Client: The target is glucosamine 6-phosphate N-acetyltransferase from Schizosaccharomyces pombe.

Target sequence: MKKDFHSTYYIIVVEDLESHHVIGTATLFLERKFLRGKGICGHIEEVIVHPDHQRKAIGKLMVLTLIKLAFSLNSYKVILDCSDSNVGFYEKCGLSRAGIEMKKYASHSII

Starting minibinder: DDEKLELLVIVQVDDDGKEFRARIPIENVEFDEEIDDLASGKLIKIEFEGDDEELGEIISNAVQDALDEMKEELEEAEN

The predicted pose of the binder on its target:
Amino acid sequence: MKKDFHSTYYIIVVEDLESHHVIGTATLFLERKFLRGKGICGHIEEVIVHPDHQRKAIGKLMVLTLIKLAFSLNSYKVILDCSDSNVGFYEKCGLSRAGIEMKKYASHSII
Amino acid sequence: DDEKLELLVIVQVDDDGKEFRARIPIENVEFDEEIDDLASGKLIKIEFEGDDEELGEIISNAVQDALDEMKEELEEAEN
């Protein structure tokens, strides 16, 4: 029986200590597979770097950290969805092209 | 040009509201704009808020491993 950390979300926040501004954020979600294999799949979501600090190294630091964290927590893979324009960035982080995202919005939203 | 960053990692537990937090300051941060990579960065003392030392160590190692990978890639490109 493997250790259960009781958490499904790991949120990383990067702050520039000189300006005291948050300059980046990203989230790791661990999906525990229910059937055959009972593996863990890591999902990286909401990778955002502040427009005034658009350095790809900040994004790369966040993404690499979450990948290594996911594997250390026994994930067998890490996945994310991205726009076509971001594929090159994630390939530099060590991810490879896979499938495409399909989505359906609710028919009505009240804000 | 000697930048300082702090990574805050927050772990949220869905069913009991307990949080674990790790603060990881990184000093002497330099970026290489030509390859969009980290040229330098020194992980300083890591602080944990919570009672799970094993998780704290896992998070600390993940940050260090990411920094090491970025520095190693830059060093290989220069050599």
């Amino acid at each position: 029986m493997k250790k259960d950390f009781h958490s499904t979300y790991y949120i990383i926040v990067v702050e520039d200590l000189e300006s005291h501004h948050v300059i980046g954020t990203a989230t790791l979600f661990l999906e525990r597979k229910f059937l055959r294999g009972k593996g863990i799949c890591g999902h990286i979501e909401e990778v955002i770097v502040h427009p005034d600090h658009q350095r790809k190294a900040i994004g790369k630091l966040m993404v690499l950290t979450l990948i290594k964290l996911a594997f250390s927590l026994n994930s067998y893979k890490v996945i994310l969805d991205c726009s076509d324009s971001n594929v090159g960035f994630y390939e530099k982080c060590g991810l490879s092209r896979a499938g495409i995202e399909m989505k359906k919005y609710a028919s009505h939203s009240i804000i | 040009d000697d930048e300082k960053l702090e990574l805050l990692v927050i772990v949220q537990v869905d069913d009991d509201g307990k949080e674990f937090r790790a603060r990881i300051p990184i000093e002497n941060v330099e970026f290489d704009e030509e390859i969009d990579d980290l040229a330098s960065g020194k992980l300083i003392k890591i602080e944990f808020e919570g009672d799970d030392e094993e998780l704290g160590e896992i998070i600390s190692n993940a940050v260090q491993d990411a920094l090491d990978e970025m520095k190693e890639e830059l060093e290989e490109a220069e050599n």

Consultant: Every structure here is computed, and so is every verdict on binding; nothing is measured.

Client: In the first round, is predicted binding diminished in the Leu7→Ala variant?

Consultant: Yes, diminished. Leu7, on the binder's first strand, rests against target Ile12 and Val14. Alanine instead sits by target Leu17 and pairs its backbone with Glu15, while binder Lys4 loses its hold on Leu17. The strand seems to slip without its larger hydrophobic anchor.

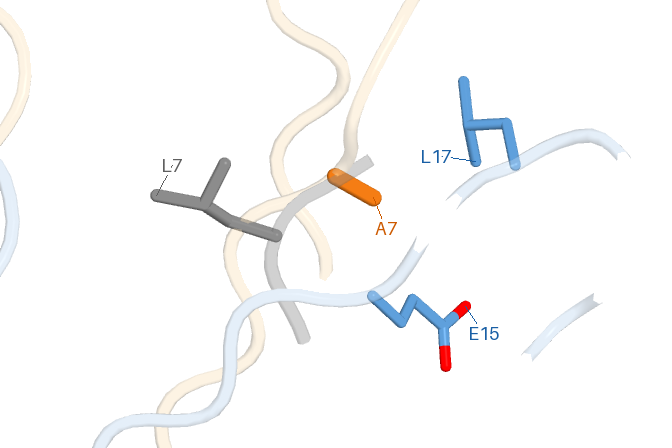
Leu7→Ala, with the old side chain gray, the new one orange, and target Glu15 and Leu17 blue. Each close-up shows one of several predicted models, with close polar atoms joined by dashes; the text goes by what most predictions agree on, which may be fewer bonds.

Client: Would Leu7→His strengthen the binder's grip?

Consultant: No, it weakens the predicted grip. Histidine also leaves target Ile12 and Val14 for Glu15 and Leu17, and binder Leu5 replaces Lys4 opposite Leu17. Bulk alone is apparently insufficient; a polar ring is a poor substitute on this greasy patch.

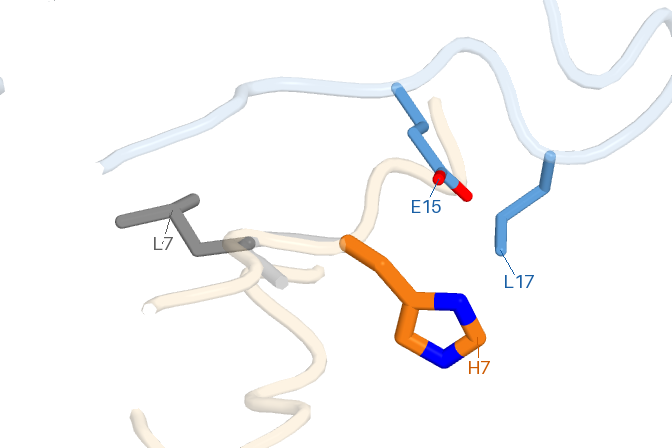
Leu7→His with target Glu15 and Leu17.

Client: Is Glu3→His/Glu6→Pro/Ile58→Glu favourable or unfavourable for binding?

Consultant: Unfavourable in the model, and the pose shifts. The binder's loop residue 3 loses its salt bridge to target Arg55. Proline, lacking an amide hydrogen, gives up the strand's backbone bond to target Glu15. On the binder's helix, position 58 trades hydrophobic contact with target Leu73 for a hydrogen bond to Ser72. Any of these could contribute.

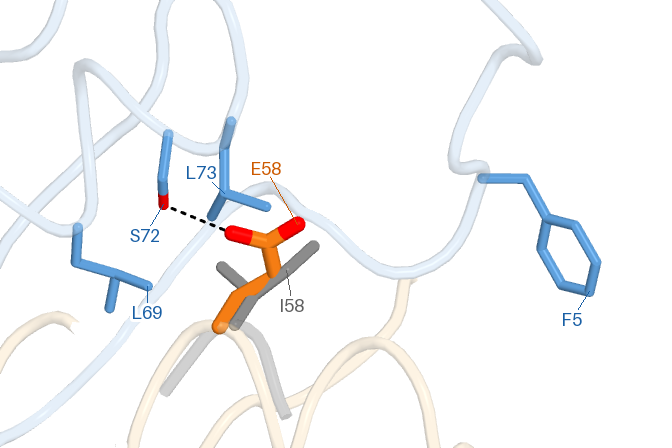
Ile58→Glu with target Phe5, Leu69, Ser72 and Leu73.

Client: If the baseline acquires Leu8→Ile, which way would binding move?

Consultant: Probably nowhere; the prediction stays flat. This strand position keeps its backbone bond to target Val13, which either side chain allows. Added contact with target Glu15 brings no evident benefit, so leucine stays.

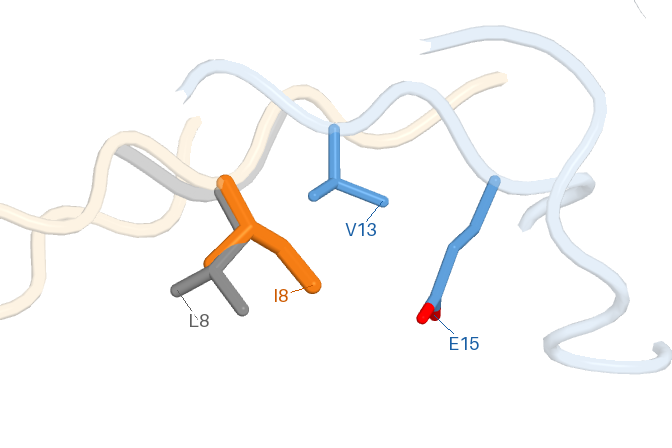
Leu8→Ile with target Val13 and Glu15.

Client: How would you categorise Phe31→Glu/Val63→Gln/Ala66→Gln: affinity-enhancing, reducing or neutral?

Consultant: Strongly affinity-reducing, by prediction. In the baseline, Phe31 on the third strand lies against target Arg55, Ala57 and Ile58. On the binder's helix, Val63 grazes target Thr65, and Ala66 nestles among Leu64, Thr65 and Lys68. Making all three polar plausibly spoils that fit, but the variant cannot be placed reliably, so its contacts are unknown.

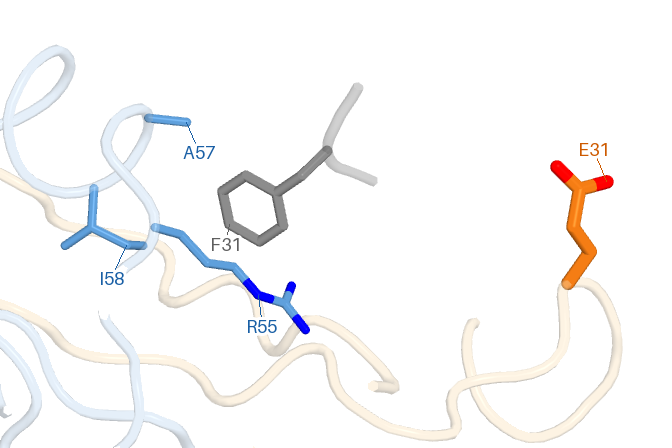
Phe31→Glu, laid onto the baseline pose, with target Arg55, Ala57 and Ile58.

Client: In your view, is Glu6→Asn/Leu7→Tyr/Ala62→Thr a gain or a loss?

Consultant: A large predicted loss. Asn6 drops the backbone bond to target Glu15, and Tyr7 takes it over, leaving target Ile12 and Val14. On the helix, Thr62 keeps alanine's contacts with target Lys68 and Leu69 and adds Thr65. The slippage resembles the earlier Leu7 swaps, though this round cannot isolate a cause.

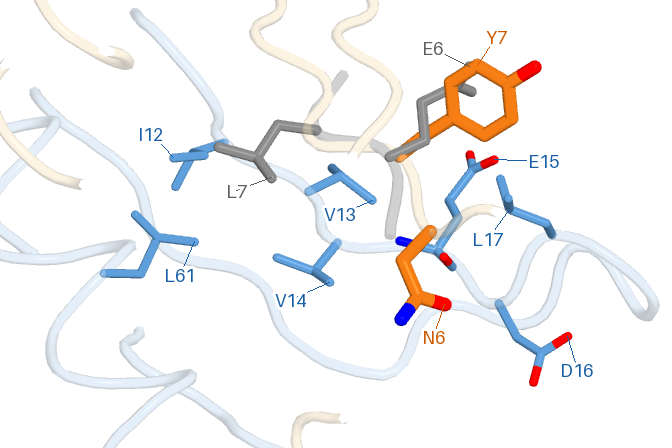
Leu7→Tyr and Glu6→Asn with target Ile12, Val14, Glu15 and Leu17.

Client: Is binding diminished with Val9→Gln/Phe31→Glu/Ile58→Ser?

Consultant: Yes, in the prediction. Val9 only skims target Ile11 and Ile12, whereas Gln9 bonds to the backbone of Val13 as the strand realigns. Glu31 holds none of phenylalanine's contacts, and little Ser58 scarcely reaches target Leu73. Lost hydrophobic packing and altered strand pairing may both matter.

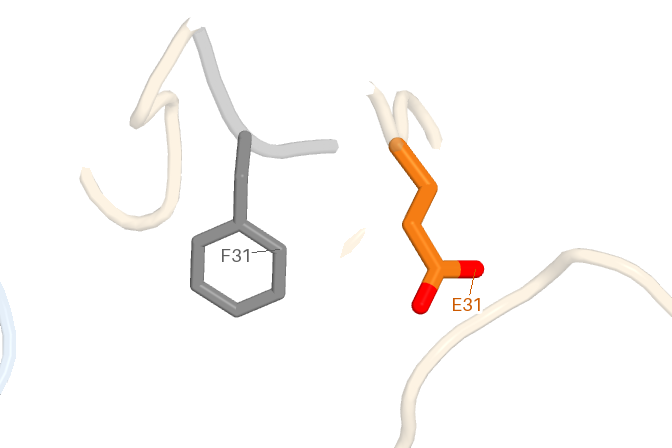
Phe31→Glu, with no target residue near enough to draw.

Client: Would Leu5→Phe/Glu6→Gly/Leu8→Phe strengthen the grip?

Consultant: No, the modelled grip weakens. Binder position 5 moves from target Val14 to Ile23. Gly6 keeps its backbone bond to target Glu15 but no longer leans on Leu17, while Phe8 keeps its own bond and adds packing against target Val13 and Glu15. Salt bridges from binder Glu3 and Asp52 to target Arg55 and Lys3 disappear. Perhaps the rings cannot offset those losses and glycine's flexibility.

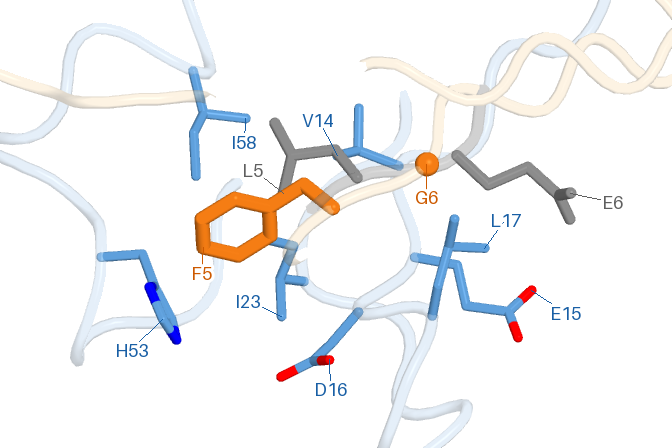
Leu5→Phe and Glu6→Gly with target Val14, Glu15, Leu17 and Ile23.

Client: State whether Glu3→Arg is favourable or unfavourable.

Consultant: Favourable for predicted binding, and it becomes the baseline. This loop residue switches its salt bridge from target Arg55 to Asp16. Binder Phe31 also trades target Arg55 for Gln54, and binder Gln12 loses a backbone bond to Tyr9. A positive charge plausibly suits the target's acidic run of Glu15, Asp16 and Glu18.

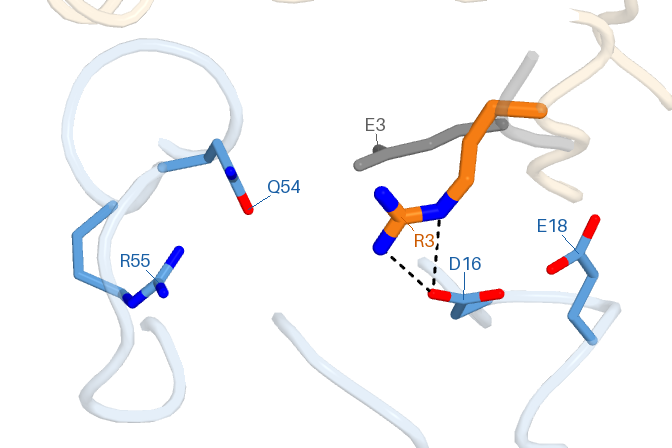
Glu3→Arg with target Asp16, Glu18, Gln54 and Arg55.

Client: Suppose that baseline acquires Ile58→Leu. Where does binding go?

Consultant: Probably nowhere, the model suggests. Leucine loosens this helix position's contact with target Leu73, while binder Ile59 settles against Leu69 and binder Asp36 bonds to the backbone of Ala57. These small changes may cancel, and the swap is not kept.

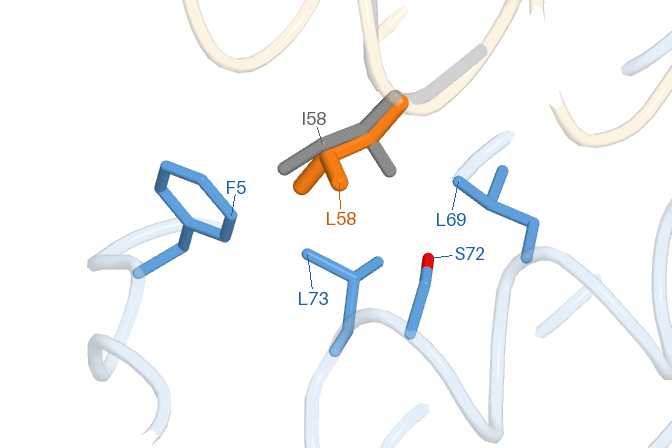
Ile58→Leu with target Phe5, Leu69, Ser72 and Leu73.

Client: Categorise Leu7→Glu/Leu8→Ile/Ile10→Met by its effect on affinity.

Consultant: Sharply affinity-reducing, as computed, with a shifted pose. Position 7 leaves target Ile12, Val14 and Leu61 and brings its new negative charge near Glu15. Ile8 and Met10 find hydrophobic partners, including target Ile12, but lose their backbone bonds to Val13 and Ile11. Binder Arg3 loses its salt bridge too. Since Leu8→Ile alone looks neutral, suspicion falls on the other swaps or the combination.

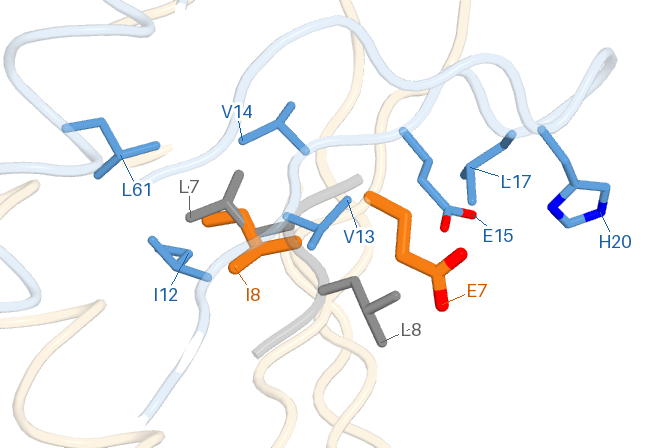
Leu7→Glu and Leu8→Ile with target Ile12, Val14, Glu15 and Leu61.

Client: Is Glu6→Arg/Glu47→Asn/Ile58→Lys a gain or a loss?

Consultant: Seemingly a loss, going by the prediction. Arg6 removes the like-charge pairing with target Glu15, but the backbone bond goes too. Lys58 leaves target Leu73 to bond with the backbone of Ser72. Position 47, on the binder's fifth strand, has no lasting target contact either way. Better charge matching on paper does not rescue this combination.

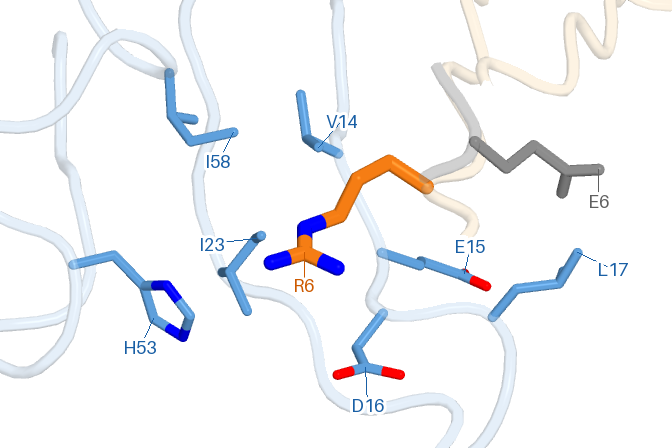
Glu6→Arg with target Val14, Glu15, Asp16 and Leu17.

Client: Does Asp65→Glu diminish binding?

Consultant: No, predicted binding is undiminished, though no better. Either acid on the binder's helix lies against target Lys68, so the extra length seems to matter little. Binder Asp36 gains hydrogen bonds to the target backbone without clear benefit, and the baseline stands.

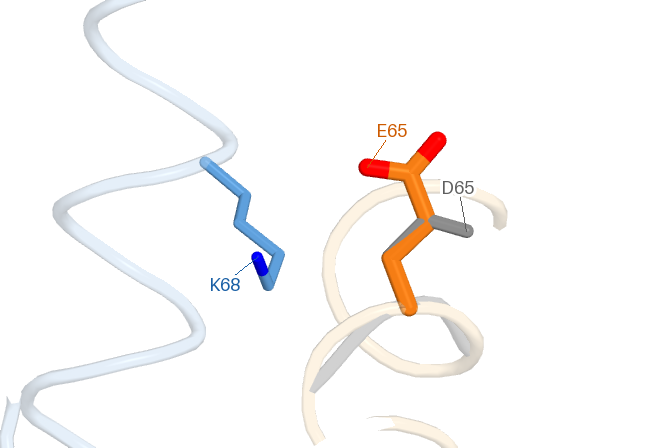
Asp65→Glu with target Lys68.

Client: Would Leu7→Lys/Ile59→Tyr/Ala66→Met tighten the grip?

Consultant: No, it is expected to weaken greatly. Lys7 abandons the hydrophobic patch for the backbone of target Glu15, the pose shifts, and binder Arg3 and Lys4 lose their partners. On the helix, Tyr59 presses on target Tyr10 and Leu69, where isoleucine only brushes Leu69, and Met66 trades target Lys68 for Leu61. The result fits the other Leu7 swaps, but the bulkier helix residues may share responsibility.

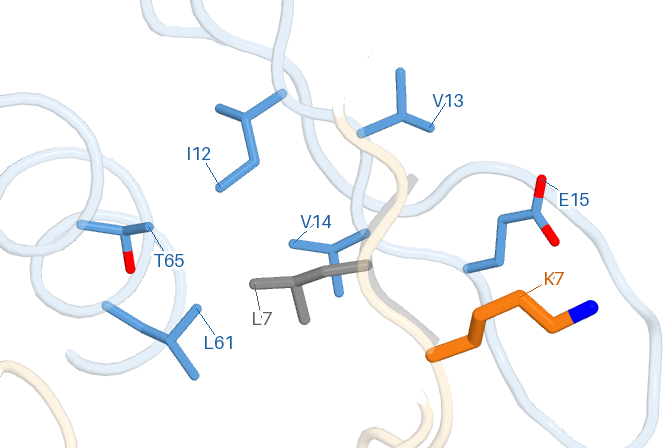
Leu7→Lys with target Ile12, Val14, Glu15 and Leu61.

Client: Is Lys4→Arg/Ile26→Val/Glu73→Val favourable or unfavourable?

Consultant: Neither; the prediction looks neutral, and none is kept. Arg4 preserves the first strand's hold on target Leu17 and adds a salt bridge to Glu18, while Val73 forfeits the helix's bridge to target Lys60. Position 26, on the second strand, loses only a faint touch on target Leu61. One bridge may compensate for the other.

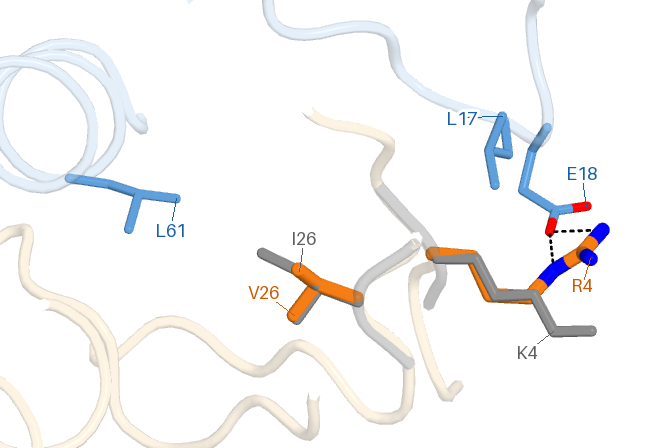
Lys4→Arg and Ile26→Val with target Leu17, Glu18 and Leu61.

Client: If the baseline takes on Glu69→Trp, which direction would binding move?

Consultant: It is expected to stay flat. On the binder's helix, Glu69 touches target Leu64 and forms a salt bridge with Lys68. Tryptophan keeps Leu64 and reaches target Cys93 but lets go of Lys68. New packing seems to balance the lost charge pair, so glutamate remains.

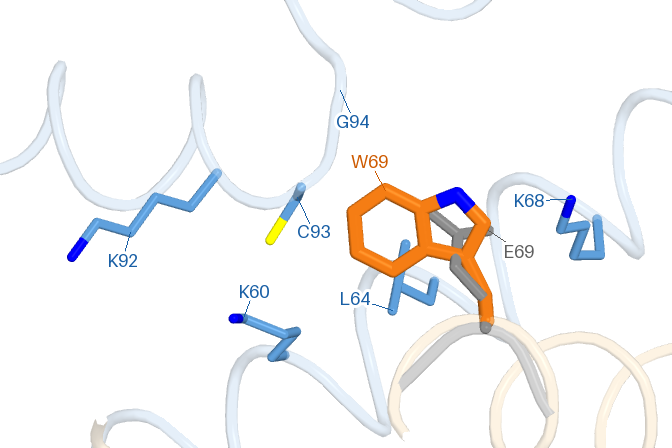
Glu69→Trp with target Leu64, Lys68 and Cys93.

Client: Which category fits Glu6→Thr: enhancing, reducing or neutral?

Consultant: Affinity-reducing, in the model. Threonine usually suits strands and removes a repulsion from target Glu15, yet it loses both the backbone bond there and the packing against Leu17. Glutamate's longer side chain may help seat this stretch, though length cannot be everything, since arginine also loses those contacts in its combination.

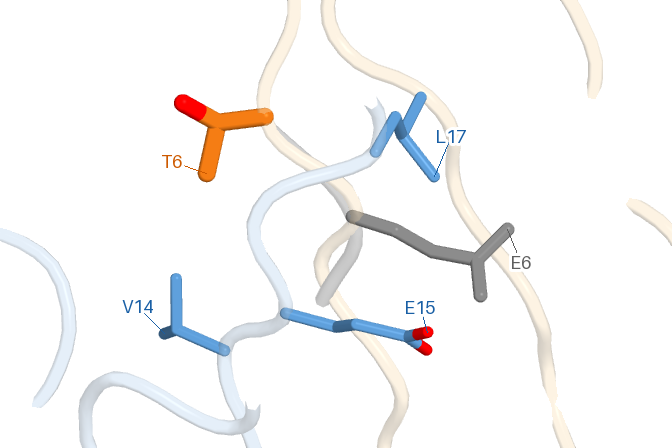
Glu6→Thr with target Val14, Glu15 and Leu17.

Client: Would you call Gln12→Pro/Ile35→Leu/Ile44→Val a gain or a loss?

Consultant: A predicted gain, and all three join the baseline. On the first strand, Gln12's backbone hydrogen bond to target Ser7 gives way to proline resting against Tyr9. Binder Ile59 also gains contact with target Leu69. Loop positions 35 and 44 make no consistent target contact before or after. Proline often packs well on aromatic rings, but the loop swaps could act indirectly, so none earns sole credit.

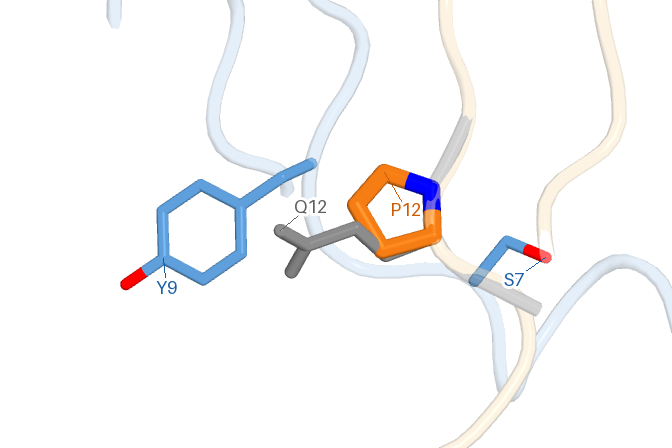
Gln12→Pro with target Ser7 and Tyr9.

Client: Is binding diminished in the Asn28→Asp variant?

Consultant: No, it is predicted to stay about level. Neither residue in this binder loop engages the target steadily, which probably explains why the added charge matters little. Asparagine stays.

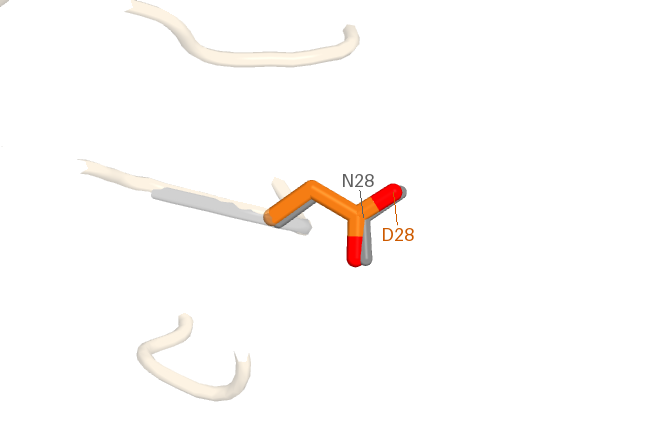
Asn28→Asp, with no target residue close enough to show.

Client: Which design comes out best overall?

Consultant: The one carrying Glu3→Arg/Gln12→Pro/Ile35→Leu/Ile44→Val. Its predicted binding is far better than the starting design's, and its interface is modelled with confidence.

Final sequence: DDRKLELLVIVPVDDDGKEFRARIPIENVEFDEELDDLASGKLVKIEFEGDDEELGEIISNAVQDALDEMKEELEEAEN

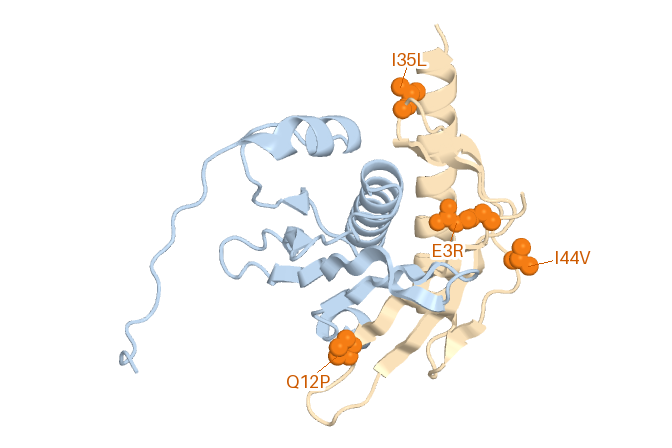
The final complex, with the target pale blue, the binder pale orange, and side chains that differ from the start as orange spheres.

Client: What does this target want from a binder?

Consultant: The predictions favour a strand paired with the target's own, with binder positions 4, 6, 8 and 10 bonding to the backbones of target Leu17, Glu15, Val13 and Ile11. Leucine at 7 appears to hold that alignment against target Ile12, Val14 and Leu61. Glutamate is preferred at 6 despite its like-charged neighbour, and arginine at 3 reaches target Asp16. Proline at 12, against target Tyr9, is favoured together with binder Leu35 and Val44.

The best model also keeps nonpolar side chains on the target's helices: binder Phe31 on Ala57 and Ile58, binder Ile58 on Leu73, and binder Ala62, Ala66, Leu67 and Met70 along the face bearing Leu61, Leu64 and Leu69. Binder acids at 37, 69 and 73 meet target Lys60 and Lys68, although the bridges from 69 and 73 seem exchangeable for other contacts.

The predictions argue against replacing binder Leu7 or Glu6, since every such variant fares worse. They also discourage polar residues at 31, 58 and 66, though that evidence comes only from combined swaps. Above all, they favour keeping the strand in register, even over gaining new contacts.